Biochemist: The target is the transcriptional regulator WhiB from Actinomycetota: MIGAPVIDLTVTPWREAAACLDVIDEVSFFPDQEDLVGMARAKAVCATCPVAAECLTWAIDTNQAEGVWGGHTPKERRAIRRRWLEEIEQAS

The starting binder is a nanobody: QVQLQESGGGLVQAGGSLRLSCAASGNVSNLLYMGWYRQAPGKEREFVAGIIVSYTLDADSVKGRFTISRDNAKNTVYLQMNSLKPEDTAVYYCAAYSYSDRRYYWGQGTQVTVSS

Predicted structure:
Amino acid sequence: MIGAPVIDLTVTPWREAAACLDVIDEVSFFPDQEDLVGMARAKAVCATCPVAAECLTWAIDTNQAEGVWGGHTPKERRAIRRRWLEEIEQAS
Amino acid sequence: QVQLQESGGGLVQAGGSLRLSCAASGNVSNLLYMGWYRQAPGKEREFVAGIIVSYTLDADSVKGRFTISRDNAKNTVYLQMNSLKPEDTAVYYCAAYSYSDRRYYWGQGTQVTVSS
């Protein structure tokens, strides 16, 4: 997610194509979870993003605790990550 | 260390259906994400549909018409394409993200042509 204190483009080269770069000063990608309008606004930007799937995948892989990543809230990502970790545990 | 092979492309009339397959081989136990992308002549490659474990994603342009699914036993992902339109004509690519390698792997693509 663009807007974090430190951006490491060597790990996330897809970020250069992210739609949120164009509006980072106008749209918050870290709205409060009760802020349904803010969540919808951030999701709407991500809906136009050509790398939303990559962004979401990275956020799940790295367990990002906050923010809207790839059009998904922290609650949505926690559910996906929980299922992923269960599948890894069953496969091992 | 992952190889992806697409199949199932071809020529179909508008309104028809196709099912694409992407078989993964090599070190496949570490794939977090698999997805489908397409590139039409003169256009940039665009996301079509993806799957993270059992959670599916699809682009608005194909929502309700295309369905992604995964067969874990075969390490294969499928794209069921219904109600095809000429605008769906493209080379379709499979991609996978390995969480152990922290990188994406790509197939060579399969041509889908939808005639009007």

Where do they meet?

Structural biologist: Mostly on the target's helices, from Ala52 to Thr62 and Ile80 to Ala91, where hydrophobic side chains mix with charged Glu54, Asp61 and Arg83. Numbering runs sequentially along each chain, without an antibody scheme. All structures and outcomes here are predicted, not measured.

Biochemist: Take the binder with phenylalanine in place of Ile52 and valine in place of Leu57, both in CDR2, plus phenylalanine in place of Tyr104 in CDR3.

Structural biologist: It ranks worse than the start. Both phenylalanines add contact with the target's Thr57, but the shorter valine loses its Ala53 and Leu56. No single edit can be blamed.

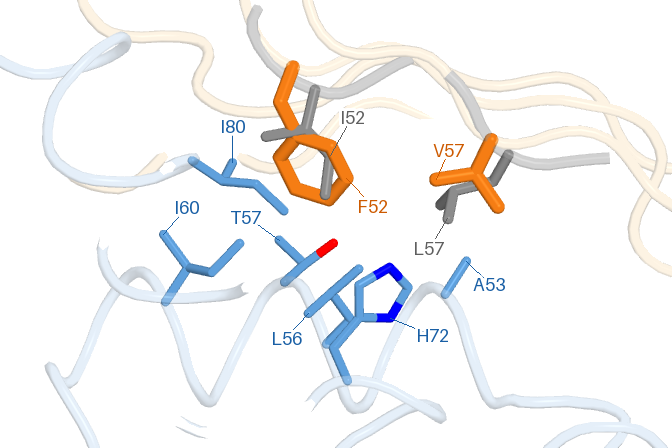
Phenylalanine in place of Ile52 and valine in place of Leu57 near the target's Ala53, Leu56 and Ile60, with old side chains gray, new ones orange and target residues blue. Dashes in these pictures mark polar contacts in a single prediction; the text follows the consensus of the predictions, so the two can differ.

Biochemist: What about methionine in place of Leu57?

Structural biologist: It scores level, so the start remains the current lead. Methionine, also hydrophobic, covers the same target residues, Ala53 and Leu56, although the binder's Tyr55 lets go of the target's His72.

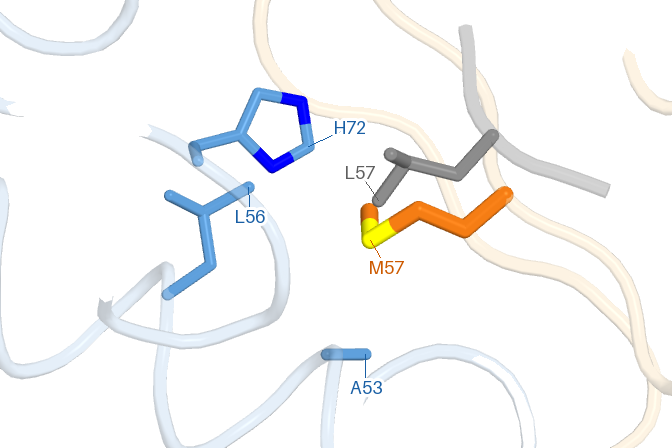
Methionine in place of Leu57, with the target's Ala53, Leu56 and His72.

Biochemist: And valine in place of Tyr55, in CDR2?

Structural biologist: A predicted gain, and this becomes the current lead. Valine gives up tyrosine's hydrogen bond to the target's His72 but keeps its Ile80, which the binder's Val53 now reaches too. Some neighboring packing is lost, yet a compact hydrophobic group seems to suit this spot.

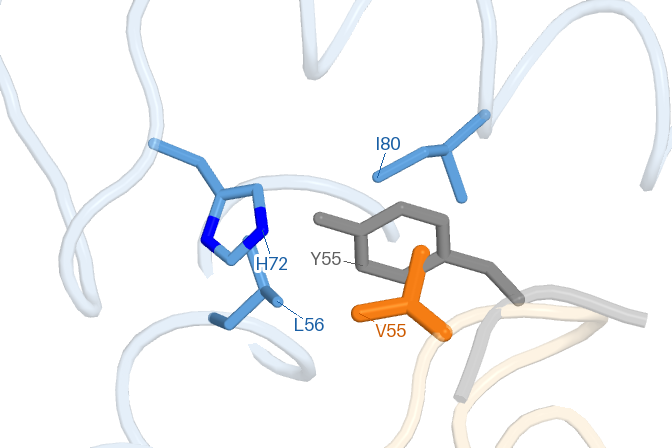
Valine in place of Tyr55, with the target's Leu56, His72 and Ile80.

Biochemist: How does threonine in place of Tyr99, in CDR3, fare?

Structural biologist: It scores far below the current lead. Tyrosine lies against the target's Asp61, Trp84 and Ile88; with threonine, the binder cannot be placed reliably. This particular design may depend on that packing.

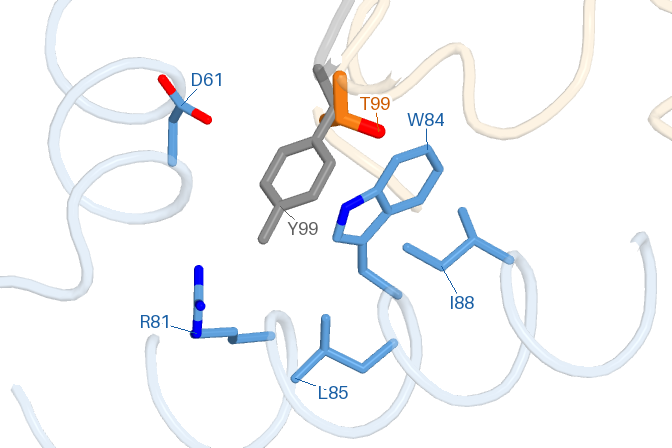
Threonine in place of Tyr99, overlaid on the earlier pose, with the target's Asp61, Trp84 and Ile88.

Biochemist: And threonine in place of Tyr97, also in CDR3?

Structural biologist: A large predicted loss. Both residues touch the target's Thr57, but only tyrosine rests against its Asp61 and hydrogen-bonds to it. Threonine is probably too short.

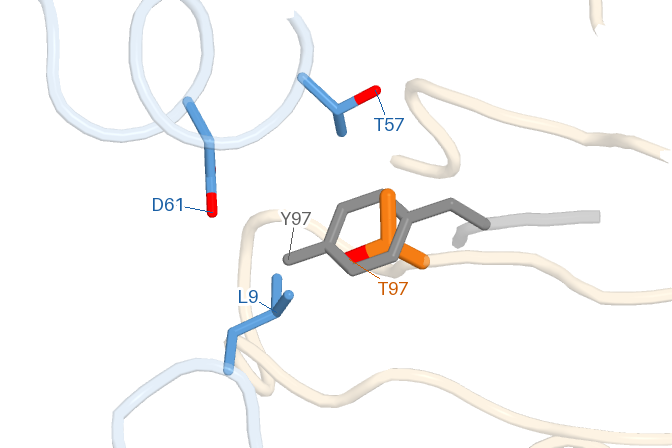
Threonine in place of Tyr97, with the target's Thr57 and Asp61.

Biochemist: Consider tyrosine in place of Ser29 and valine in place of Leu31, in CDR1, with valine in place of Tyr99.

Structural biologist: That ranks far worse, and its placement is uncertain. The original CDR1 residues only graze the target around Trp84. Losing Tyr99's packing may matter, but the edits cannot be separated.

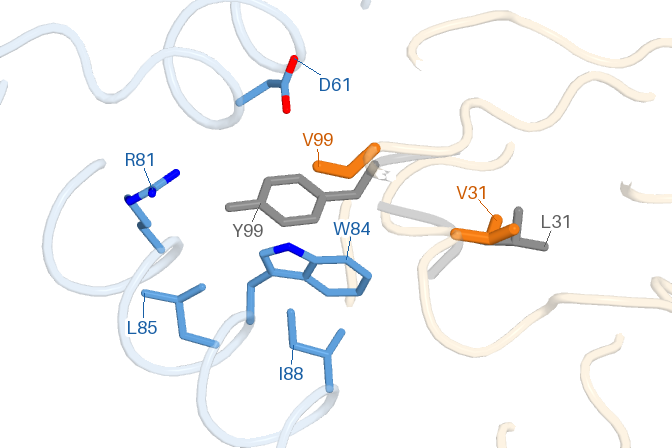
Valine in place of both Tyr99 and Leu31, overlaid on the earlier pose, with the target's Asp61, Trp84 and Ile88.

Biochemist: What does arginine in place of Tyr33, in CDR1, do?

Structural biologist: It is computed to be strongly unfavorable. Tyrosine covers the target's Ala53 and Thr57, while arginine yields no dependable pose. A long, charged side chain plausibly suits that small, uncharged patch poorly.

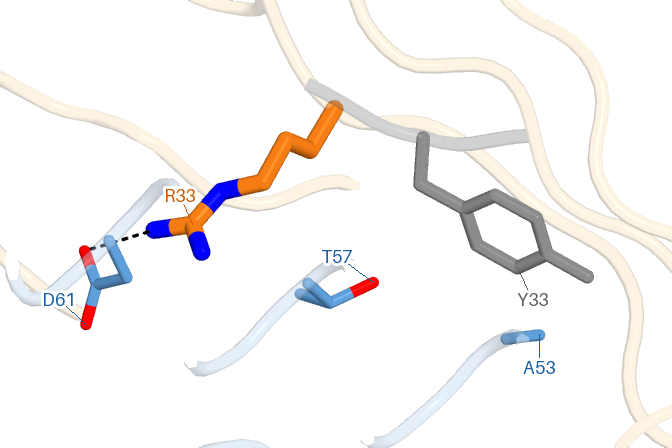
Arginine in place of Tyr33, with the target's Ala53, Thr57 and Asp61.

Biochemist: Suppose we have isoleucine in place of Asn30, aspartate in place of Ser54 and glycine in place of Tyr104, one in each CDR.

Structural biologist: The ranking hardly moves, and the current lead stays. Isoleucine settles against the target's Ile88, and aspartate turns a hydrogen bond with its Arg83 into a salt bridge. Glycine forfeits tyrosine's light contact with the target's Glu54 and Thr57. Gains and losses may cancel.

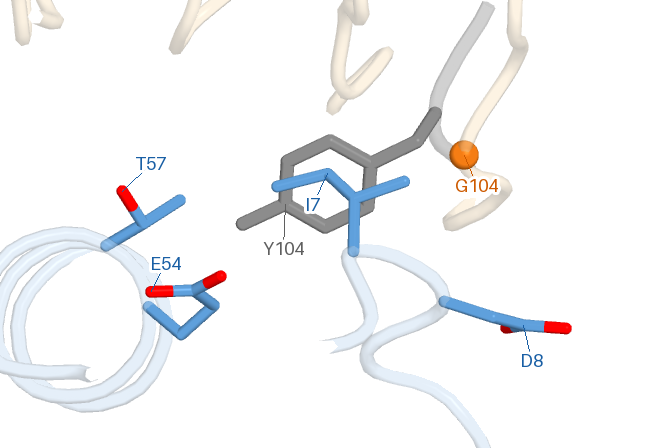
Glycine in place of Tyr104, with the target's Ile7, Asp8, Glu54 and Thr57.

Biochemist: What about arginine in place of Tyr97?

Structural biologist: It scores below the current lead. Arginine keeps the target's Thr57 and forms a salt bridge with its Asp61, but apparently cannot match a ring that both packs and hydrogen-bonds.

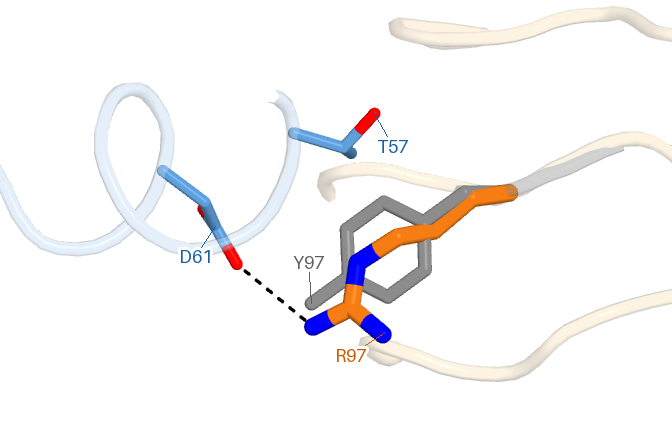
Arginine in place of Tyr97, with the target's Thr57 and Asp61.

Biochemist: Now alanine in place of Ser29, alanine in place of Tyr33, and methionine in place of CDR3's Arg102?

Structural biologist: The predicted loss is large, with no trustworthy pose. The edits remove both the ring over the target's Ala53 and Thr57 and a salt bridge to its Asp61; their separate costs are unknown.

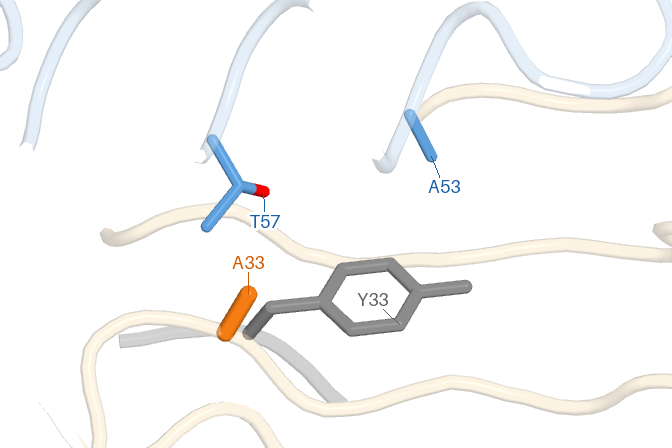
Alanine in place of Tyr33, with the target's Ala53 and Thr57.

Biochemist: And aspartate in place of Ser54, methionine in place of Leu57, and glutamate in place of CDR3's Asp101?

Structural biologist: That ranks better, so all three enter the current lead. Aspartate pairs with the target's positive Arg83, and methionine rests on its Ala52 and Ala53, which leucine only brushes in this background. Position 101 makes no lasting contact either way. Credit belongs to the combination.

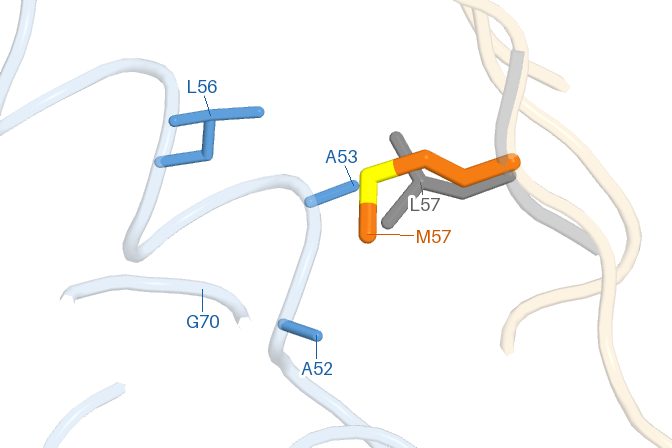
Methionine in place of Leu57, with the target's Ala52, Ala53, Leu56 and Gly70.

Biochemist: How about phenylalanine in place of Leu32, in CDR1?

Structural biologist: It is computed to be unfavorable. Leucine fits among the target's Thr57, Ile60, Asp61 and Trp84. Phenylalanine loses Asp61, and the binder's Tyr33 slips off Thr57. Despite new hydrogen bonds elsewhere, the ring may be too bulky.

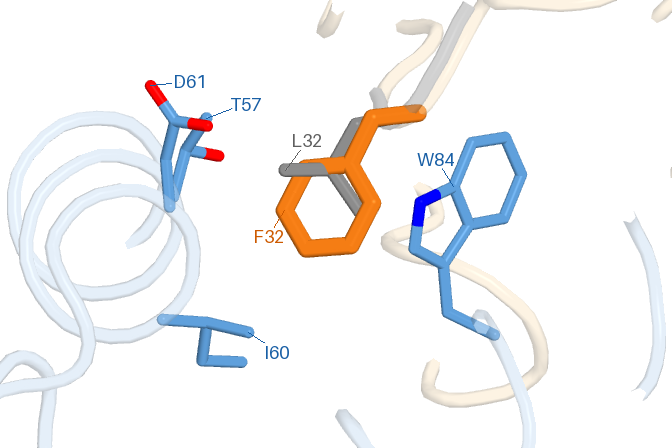
Phenylalanine in place of Leu32, with the target's Thr57, Ile60, Asp61 and Trp84.

Biochemist: And threonine in place of Tyr104?

Structural biologist: A predicted loss. Packing against the target's Glu54 gives way to a hydrogen bond with its Ile7 backbone, and the binder's Leu32 loses the target's Ile60. Since glycine is tolerated in an earlier combination, the missing ring may not be the whole explanation.

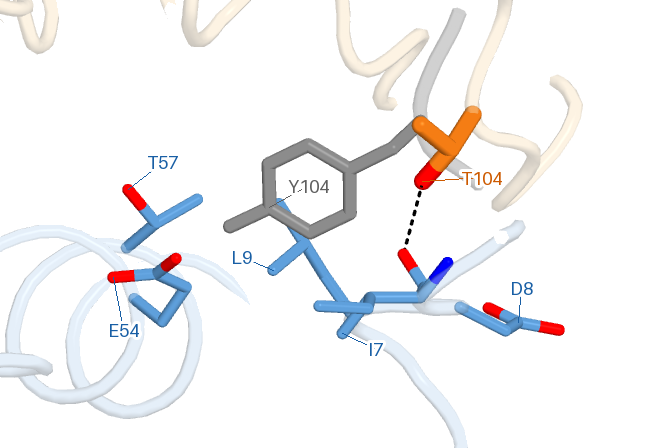
Threonine in place of Tyr104, with the target's Ile7, Glu54 and Thr57.

Biochemist: What happens with asparagine in place of Tyr33?

Structural biologist: It ranks about the same and is not kept. A hydrogen bond to the target's Thr57 replaces the ring's packing, suggesting that a neutral polar group can serve.

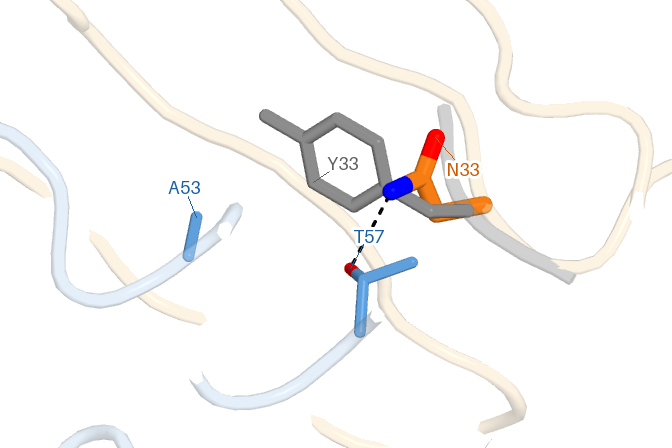
Asparagine in place of Tyr33, with the target's Ala53 and Thr57.

Biochemist: And threonine in place of Tyr99, in the present background?

Structural biologist: It scores above the current lead and takes over. Threonine retains contact with the target's Asp61 and Trp84, and the binder's framework Asn72 gains a hydrogen bond to the target's Glu87. The same edit is a large predicted loss before the changes at 54, 57 and 101. Perhaps those steady the pose, though the contacts don't fully explain the reversal.

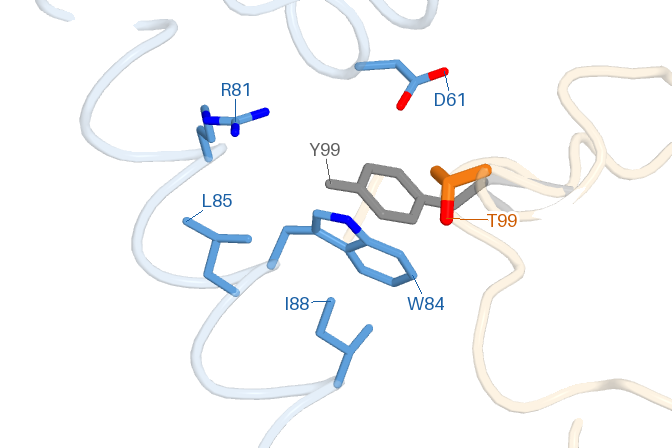
Threonine in place of Tyr99, with the target's Asp61, Trp84 and Ile88.

Biochemist: What about lysine in place of Ile52?

Structural biologist: It ranks far worse. Isoleucine sits against the target's Ala53 and Leu56, and lysine leaves the pose unresolved, probably because burying a charge on that nonpolar surface is costly.

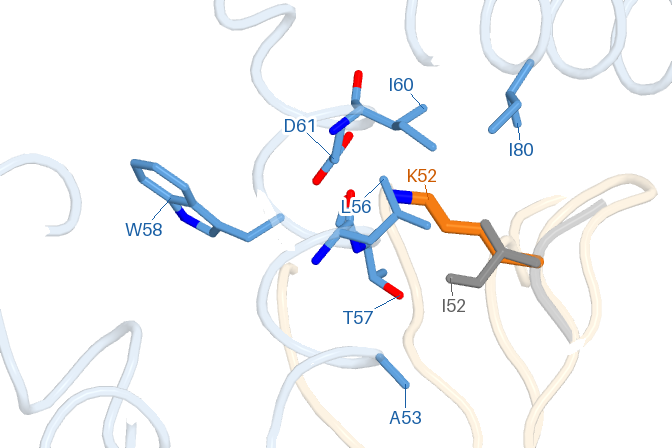
Lysine in place of Ile52, overlaid on the earlier pose, with the target's Ala53, Leu56 and Ile60.

Biochemist: And phenylalanine in place of Tyr33?

Structural biologist: Essentially no predicted change, so tyrosine stays. The ring still meets the target's Thr57, though not its Ala53, and the hydroxyl appears dispensable.

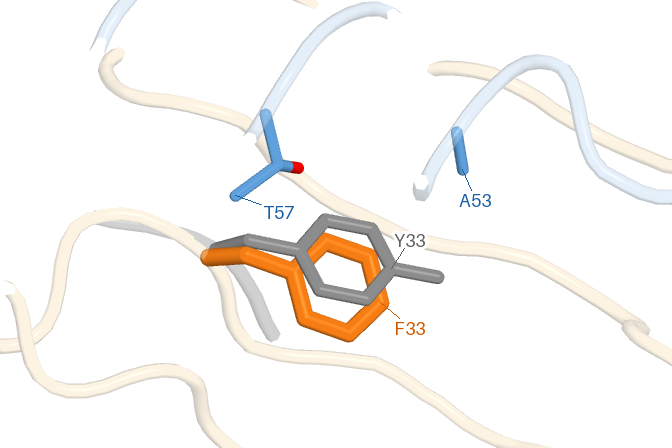
Phenylalanine in place of Tyr33, with the target's Ala53 and Thr57.

Biochemist: Which design is best overall?

Structural biologist: The one carrying Asp54, Val55, Met57, Thr99 and Glu101. It ranks far better than the start, with a confidently predicted interface: QVQLQESGGGLVQAGGSLRLSCAASGNVSNLLYMGWYRQAPGKEREFVAGIIVDVTMDADSVKGRFTISRDNAKNTVYLQMNSLKPEDTAVYYCAAYSTSERRYYWGQGTQVTVSS

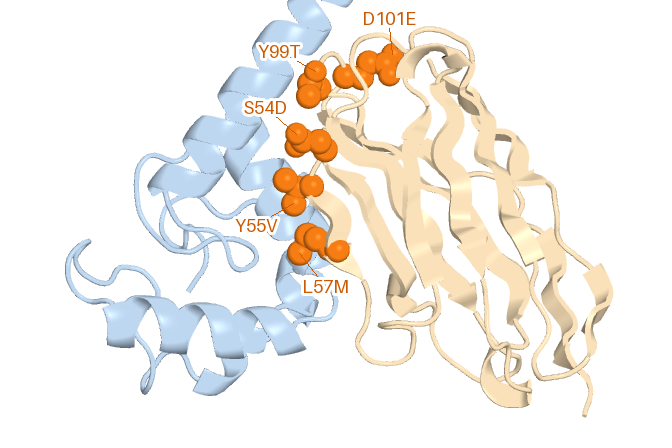
The final complex, with the target pale blue, the binder pale orange and side chains differing from the start as orange spheres.

Biochemist: So what does this target want from a binder?

Structural biologist: The predictions favor moderately sized hydrophobic residues against its helices: the binder's Leu32 by the target's Ile60 and Trp84, Ile52 by Ala53 and Leu56, and Val53 and Val55 by Ile80. Its charges are met by the binder's Tyr97 and Arg102 at Asp61, Asp54 at Arg83, and Tyr37 and Tyr104 at Glu54, though of these only the tyrosines at 97 and 104 are tested alone. Binder position 33 accepts an aromatic ring or asparagine, while threonine suits 99 only in the later background. The predictions argue against lysine at 52, arginine at 33, phenylalanine at 32, threonine at 104, and giving up Tyr97.